# Shaping a minibinder against MoaB

The binder covers a stretch of molybdenum cofactor biosynthesis protein MoaB, from a Thermoprotei archaeon, centered on an exposed strand. To one side lie a loop and a helix end bearing hydrophobic side chains, and to the other, a positively charged helix.

Target sequence: MSKMHEHETHTVKPVLFGIIITSDKVFEGKRIDTLTSLIEGKILEKGHKVIYKTIVPNNESLLMKALKKACRKGCHTVLITGGTGLSPRDISVDTLEKVAYRRIPGFGELFRYLTFLKHGSLAWLSRASAYVVSINNKTCLVFVMPGSIDAVQLALDQVILPEISHAVGELLRK

Starting minibinder, 77 residues: DESKELLKIAKAQAKELEKLLKEAEKKGKLTTEIKKLGEQILMIYSNFDDDDPVDESVFKRFQNLLKKFKKLIKKAQ

Computed backbone of the complex, before any changes:
Amino acid sequence: MSKMHEHETHTVKPVLFGIIITSDKVFEGKRIDTLTSLIEGKILEKGHKVIYKTIVPNNESLLMKALKKACRKGCHTVLITGGTGLSPRDISVDTLEKVAYRRIPGFGELFRYLTFLKHGSLAWLSRASAYVVSINNKTCLVFVMPGSIDAVQLALDQVILPEISHAVGELLRK
Amino acid sequence: DESKELLKIAKAQAKELEKLLKEAEKKGKLTTEIKKLGEQILMIYSNFDDDDPVDESVFKRFQNLLKKFKKLIKKAQ
Repeated sequence: MSKMHEHETHTVKPVLFGIIITSDKVFEGKRIDTLTSLIEGKILEKGHKVIYKTIVPNNESLLMKALKKACRKGCHTVLITGGTGLSPRDISVDTLEKVAYRRIPGFGELFRYLTFLKHGSLAWLSRASAYVVSINNKTCLVFVMPGSIDAVQLALDQVILPEISHAVGELLRK
Repeated sequence: DESKELLKIAKAQAKELEKLLKEAEKKGKLTTEIKKLGEQILMIYSNFDDDDPVDESVFKRFQNLLKKFKKLIKKAQ
């Protein structure tokens, strides 16, 4: 086997996921959550598991509590939808910027590139980002993406899921 | 304390919700709207645990949505 194939054998499967839907309208019951089942289906199709899922409004304290709980439950990675725009109510990225151990710039770069190819200049209006967080000596990957079906599909299918087993394997190495 | 009592109430209400969802499914009355709302409410319920005080605003939202859910289930009969 080549060095590349040996490196790829340092993977984690199944990856344990948390899902946090950040939306005032979904939280208030004014809109039905269609994202959770979509995300769950894609995760299960790739042989992974969802072990935590919740809905929060655009509120830093509640988002942080949910993230802390996902990490405590043993999630390797947490997907946060919503709160990535320019509005003062879009607080998801700002919340993670306050607590992240590391930024993963490549996710946001690829997401905006692919968004640009599909939707044009609207891509720069998204602050989609990824991070490594450490909470109670547990380390997990966090991806923050827009709360639309198109954005979630693009982020999961083309960026996150193809490499997540490898990424988690690298995170937990040592 | 008051937070532990709220959690106890929420837990009982979540169990009732799960029971109502199962009953509606068996009767063939579980519409997509009712199922999705029920699942949303259970996802909000997952905000509660023994480790942190129950946030009263989340608790009130949980109860309001459960009330809306029960009205929908009743109308579907």

All structures and shifts in binding described here come from computation, not experiment. Each step is compared with the reference, the best design up to that point.

## D to F at position 49

Binder loop residue D49 forms salt bridges with target K69 and R72. What does an aromatic ring do here?

Computed binding goes down. F49 rests against target K65 and K69, which probably cannot make up for the lost charge pairing.

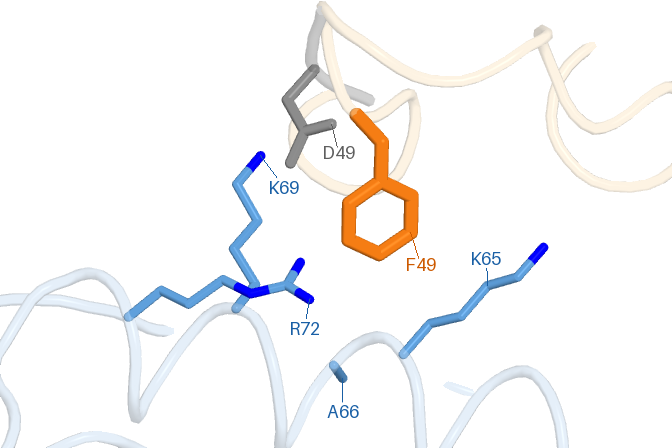
D to F at position 49, with the old side chain gray, the new one orange, and target K65, A66, K69 and R72 blue. These views use one predicted model apiece and draw its polar contacts as dashes; only those that persist from model to model count as bonds in the text.

## V to S at position 58

In the binder's third helix, V58 nestles against target F27 and L62. How does serine compare?

Predicted affinity decreases sharply, and the binder can no longer be placed reliably. A small polar group likely deprives this patch of a hydrophobic anchor.

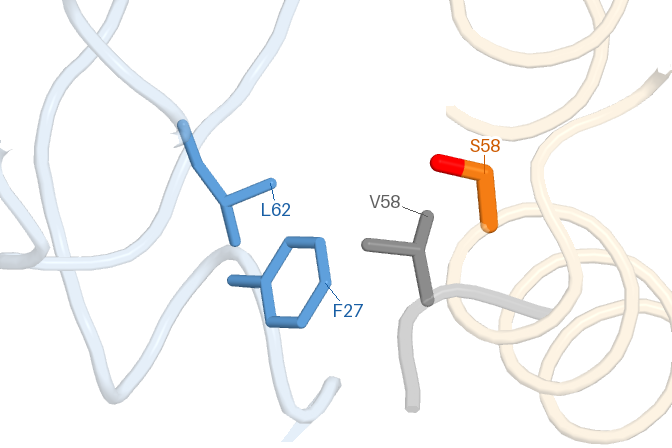
V to S at position 58, with target F27 and L62.

## I to V at position 44

I44, in the binder's second helix, touches target F27. Does removing one carbon matter?

Computed binding holds steady, and I44 stays. Valine still reaches F27, which seems sufficient, although binder Q40 and D49 each give up a contact.

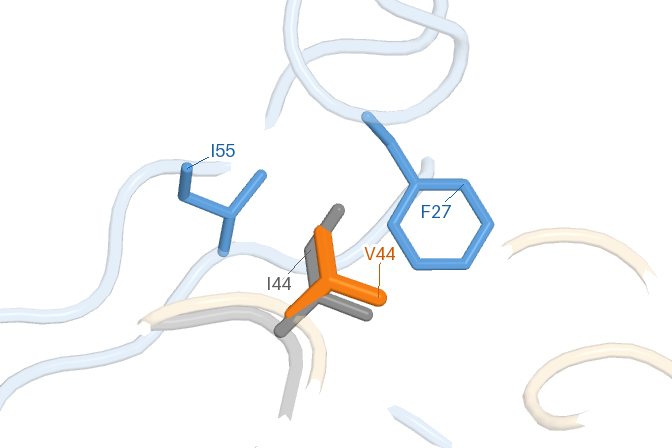
I to V at position 44, near target F27 and I55.

## F to N at position 48, L to Y at position 65

The backbone of binder loop residue F48 hydrogen-bonds to target K69, while third-helix L65 grazes target F27, E28 and G29. What happens when both change?

The pair is computed to be unfavorable. Y65 settles against E28 and G29, but N48 hardly reaches K69. Binder N47 gains contacts while M43 and S46 lose hydrogen bonds to the target strand, a possible cost that cannot be assigned to either substitution.

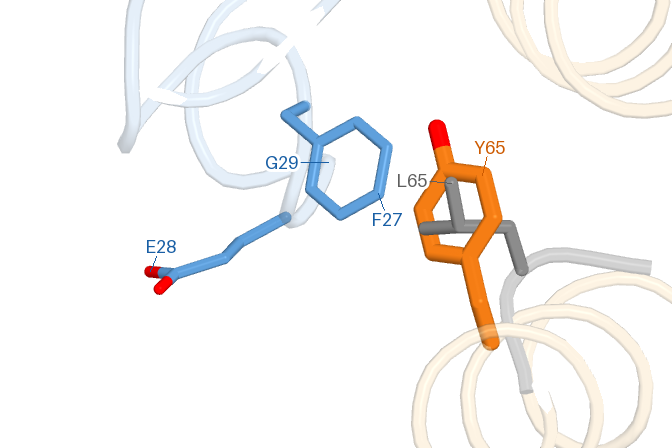
L to Y at position 65, beside target F27, E28 and G29.

## D to E at position 51

Binder loop residue D51 makes a salt bridge with target R72. What comes of lengthening the acid?

Predicted affinity increases, and E51 enters the reference. It lies against R72, suggesting that the extra reach adds contact while preserving complementary charge.

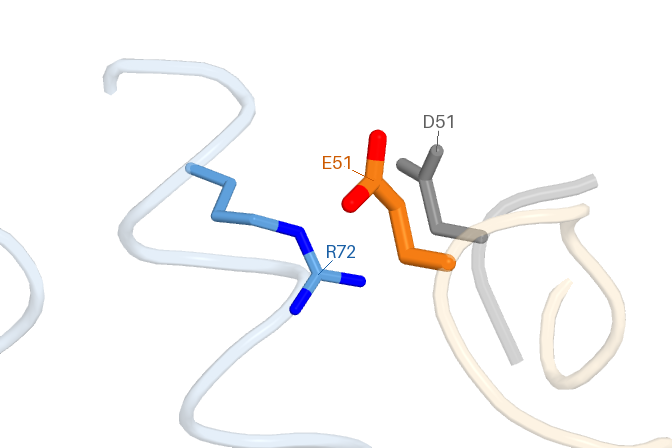
D to E at position 51, with target R72.

## R to N at position 61

On the binder's third helix, R61 contacts target F27 and E28 and hydrogen-bonds to the E28 backbone. How does a short amide fare?

Computed binding goes up, so N61 is carried forward. It touches F27 and bonds to that residue's backbone instead. The shorter side chain may sacrifice less freedom on binding.

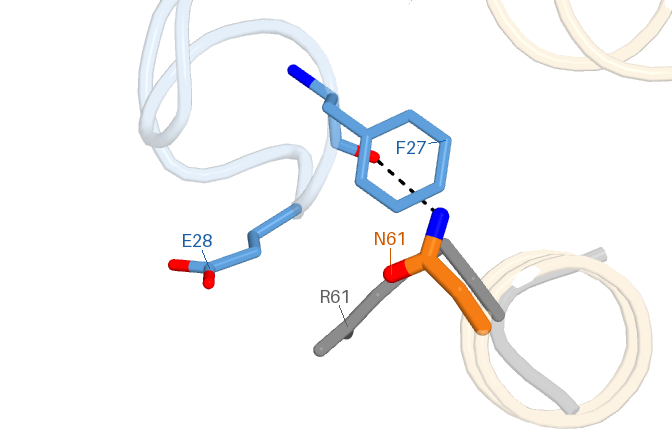
R to N at position 61, facing target F27 and E28.

## F to D at position 48

Binder F48 meets target K69 through its backbone. What if its side chain becomes an acid?

The substitution is computed to be strongly unfavorable. D48 forms a salt bridge with K69, but the binder sits differently on the target. The ring may help hold the binder's loop in shape.

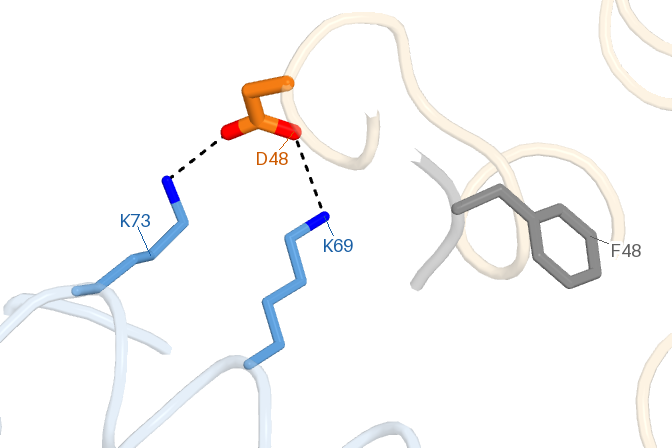
F to D at position 48, with the old binder overlaid on the new pose near target K69 and K73.

## Q to I at position 40

From the binder's second helix, Q40 hydrogen-bonds to the backbone of target V26, R31 and D33 and touches V26, I32, D33 and I55. What does a nonpolar replacement do?

Predicted affinity is about unchanged, and Q40 stays. I40 keeps contact with V26 and I55, where hydrophobic burial may offset the missing bonds.

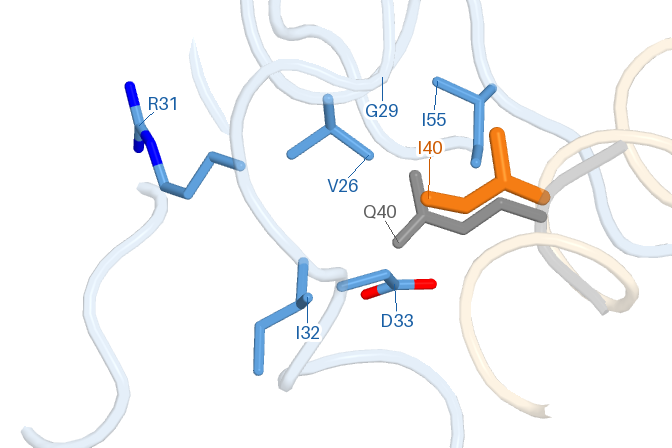
Q to I at position 40, among target V26, R31, I32, D33 and I55.

## E to W at position 51

Binder E51 lies along target R72 and can pair with its charge. How does tryptophan compare?

Computed binding stays level, leaving E51 in place. W51 also leans on R72, so contact with the arginine may matter as much as charge.

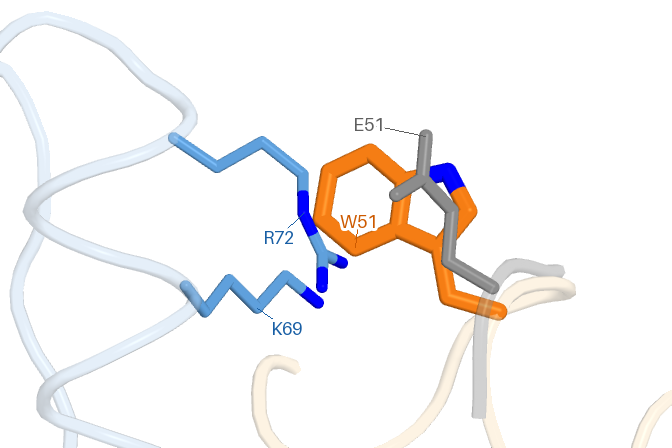
E to W at position 51, beside target K69 and R72.

## L to F at position 37, S to A at position 46

In the binder's second helix, L37 has no lasting target contact, while S46 hydrogen-bonds to target K53, T54 and K69. What follows from replacing both?

The pair is computed to be favorable and joins the reference. F37 reaches target I32, the A46 backbone bonds to target Y52 and K69, and binder L65 closes onto target E28 and G29. A snugger fit is plausible, though neither substitution is tested alone.

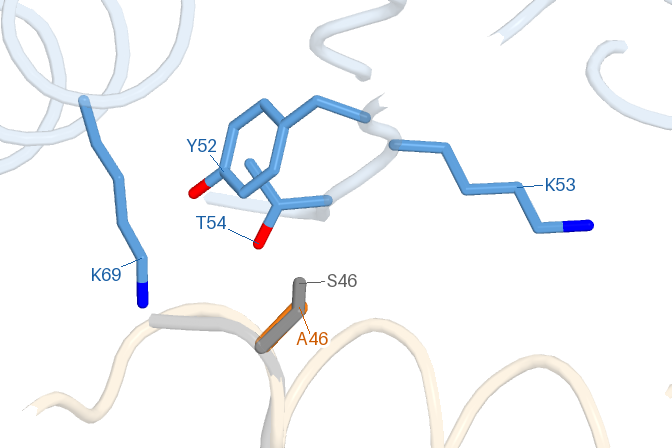
S to A at position 46, with target Y52, K53, T54 and K69.

## M to L at position 43

M43, in the binder's second helix, covers target T36, K53, T54 and I55, and its backbone bonds to T54. Does leucine behave differently?

The substitution is computed to be neutral and is not kept. L43 makes the same contacts, apparently filling the space equally well, though binder K68 loses its bond to target G29.

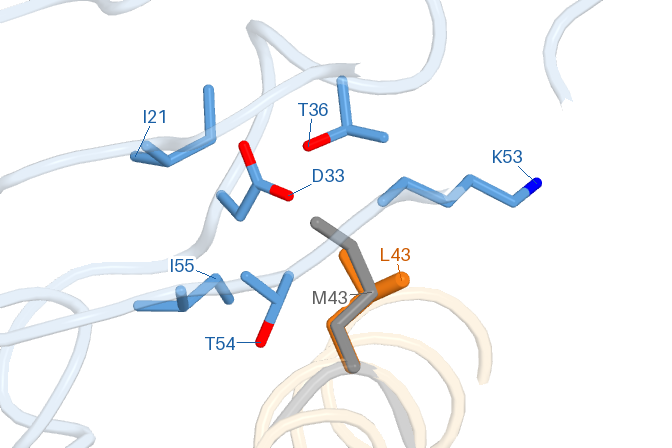
M to L at position 43, against target T36, K53, T54 and I55.

## E to V at position 33, Q to H at position 40

Binder E33, in the second helix, only brushes target I32, while Q40 bonds to the backbone of target V26, R31 and D33. How do valine and histidine fare?

Computed binding goes down steeply. V33 makes no stable contact, H40 retains only the V26 bond of that network, and binder F37 and L65 lose their target contacts. The rigid ring may fit poorly, but its effect cannot be separated from valine's.

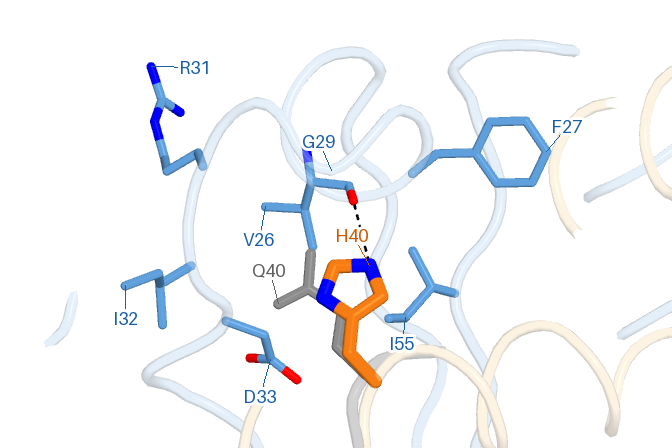
Q to H at position 40, among target V26, R31, I32, D33 and I55.

## M to L at position 43, N to R at position 64

Binder M43 sits on the target strand, and third-helix N64 has no regular partner. What does changing them together do?

Predicted affinity scarcely moves, and the reference stands. L43 preserves the strand contacts. R64 bonds to the backbone of target E28, perhaps balancing the lost bond from binder K68 to target G29.

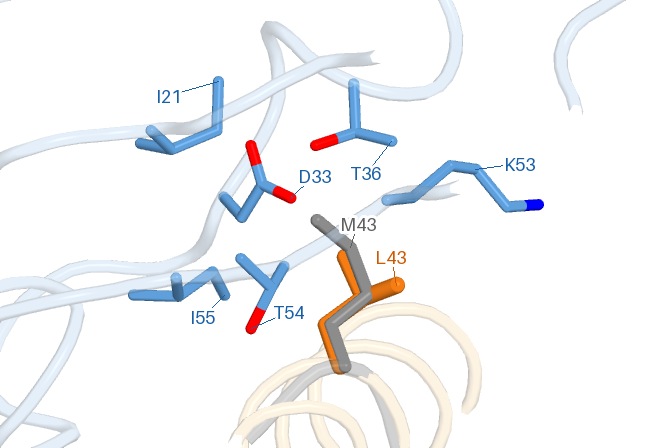
M to L at position 43, near target T36, K53, T54 and I55.

## F to K at position 48, D to I at position 55

In the binder's loop, F48 bonds through its backbone to target K69, and D55 touches target L62. What do lysine and isoleucine bring?

Predicted affinity decreases greatly. K48 only skims K69, the new isoleucine finds no steady partner, and binder A46, N47 and D49 lose contacts. Charge repulsion or a reshaped loop could be responsible, with either substitution contributing.

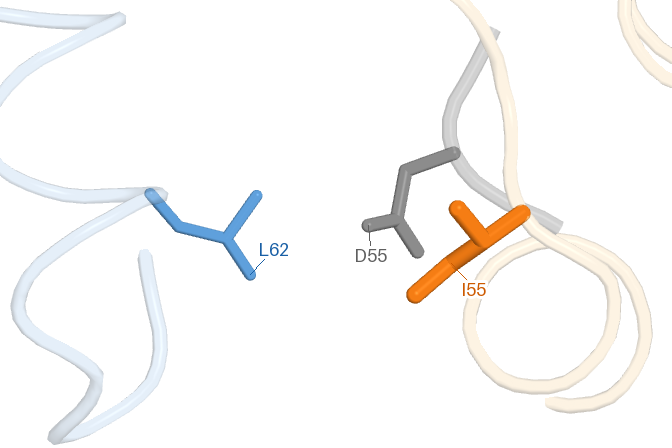
D to I at position 55, with target L62.

## K to R at position 68

K68, on the binder's third helix, hydrogen-bonds to the backbone of target G29. Does the choice of basic residue matter?

Computed binding is essentially the same, so K68 remains. Arginine makes the same bond, suggesting that either donor serves.

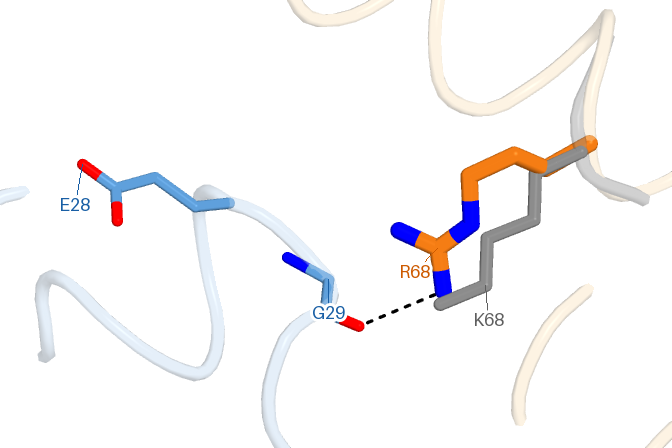
K to R at position 68, beside target E28 and G29.

## N to Q at position 47

N47 ends the binder's second helix, bonding to target T54 and the backbone of I55. What does a longer amide do?

It is computed to be neutral, and N47 stays. Q47 keeps only the I55 bond, so the T54 bond may be dispensable.

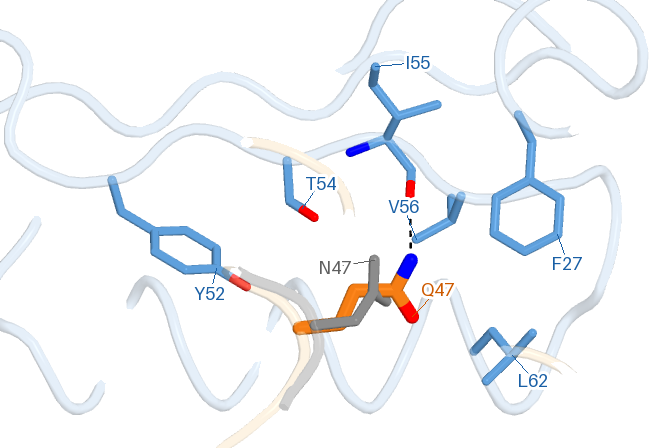
N to Q at position 47, near target Y52, T54, I55 and V56.

## N to R at position 64, K to R at position 68

Binder N64 lacks a steady contact, while K68 reaches the backbone of target G29. What happens with arginine at both?

Predicted affinity stays about level, and neither is adopted. R68 keeps the G29 bond and R64 adds one to the backbone of target E28, possibly worth little in competition with water.

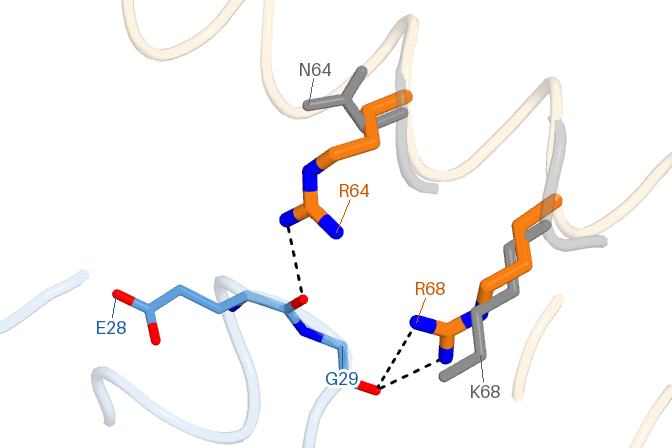
N to R at position 64 and K to R at position 68, with target E28 and G29.

## K to L at position 36, M to L at position 43

Along the binder's second helix, K36 touches target I32 and M43 covers the target strand. How do two leucines compare?

Computed binding shows little change, and the reference is retained. Both preserve the old contacts, probably because hydrocarbon surface suffices. Binder D52 and P53 gain contact with target K65, while binder K68 releases target G29.

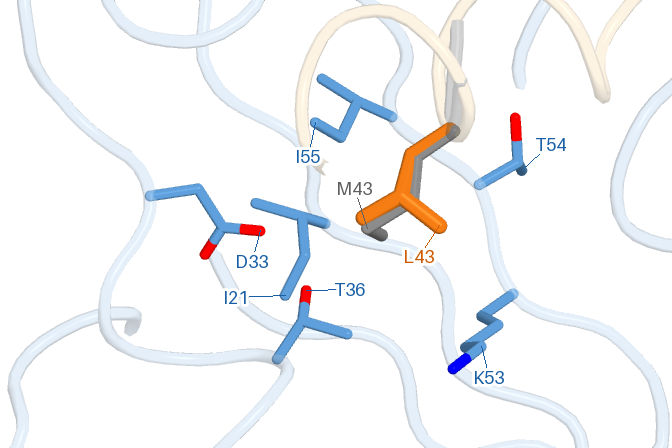
M to L at position 43, alongside target T36, K53, T54 and I55.

## What this target wants from a binder

The best design carries F37, A46, E51 and N61, and its predicted binding is far stronger than that of the starting design.

Final sequence: DESKELLKIAKAQAKELEKLLKEAEKKGKLTTEIKKFGEQILMIYANFDDEDPVDESVFKNFQNLLKKFKKLIKKAQ

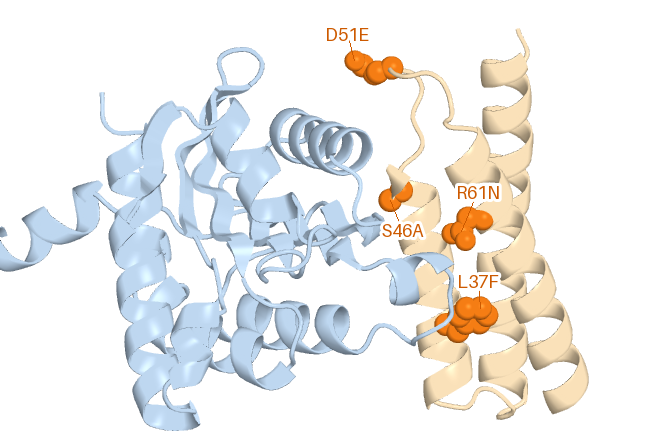
The final complex, with the target pale blue, the binder pale orange, and side chains that differ from the start as orange spheres.

The predictions favor a hydrophobic center, with binder V58 against target F27 and L62, isoleucine or valine at 44, and methionine or leucine at 43 over the strand. Binder F37, beside target I32, is favored together with A46.

Around this center, they favor a short amide at binder position 61, an acid at 49 facing target K69 and R72, and a side chain at 51 long enough to lie along R72. Binder Q40, N47 and K68 bond to the target backbone, though isoleucine, glutamine and arginine, respectively, do about as well.

They disfavor serine at binder position 58, phenylalanine at 49, and H40 combined with V33. Every design that replaces binder F48 with a polar or charged residue also loses predicted affinity, so that ring is worth keeping even though its contact with the target runs through the backbone.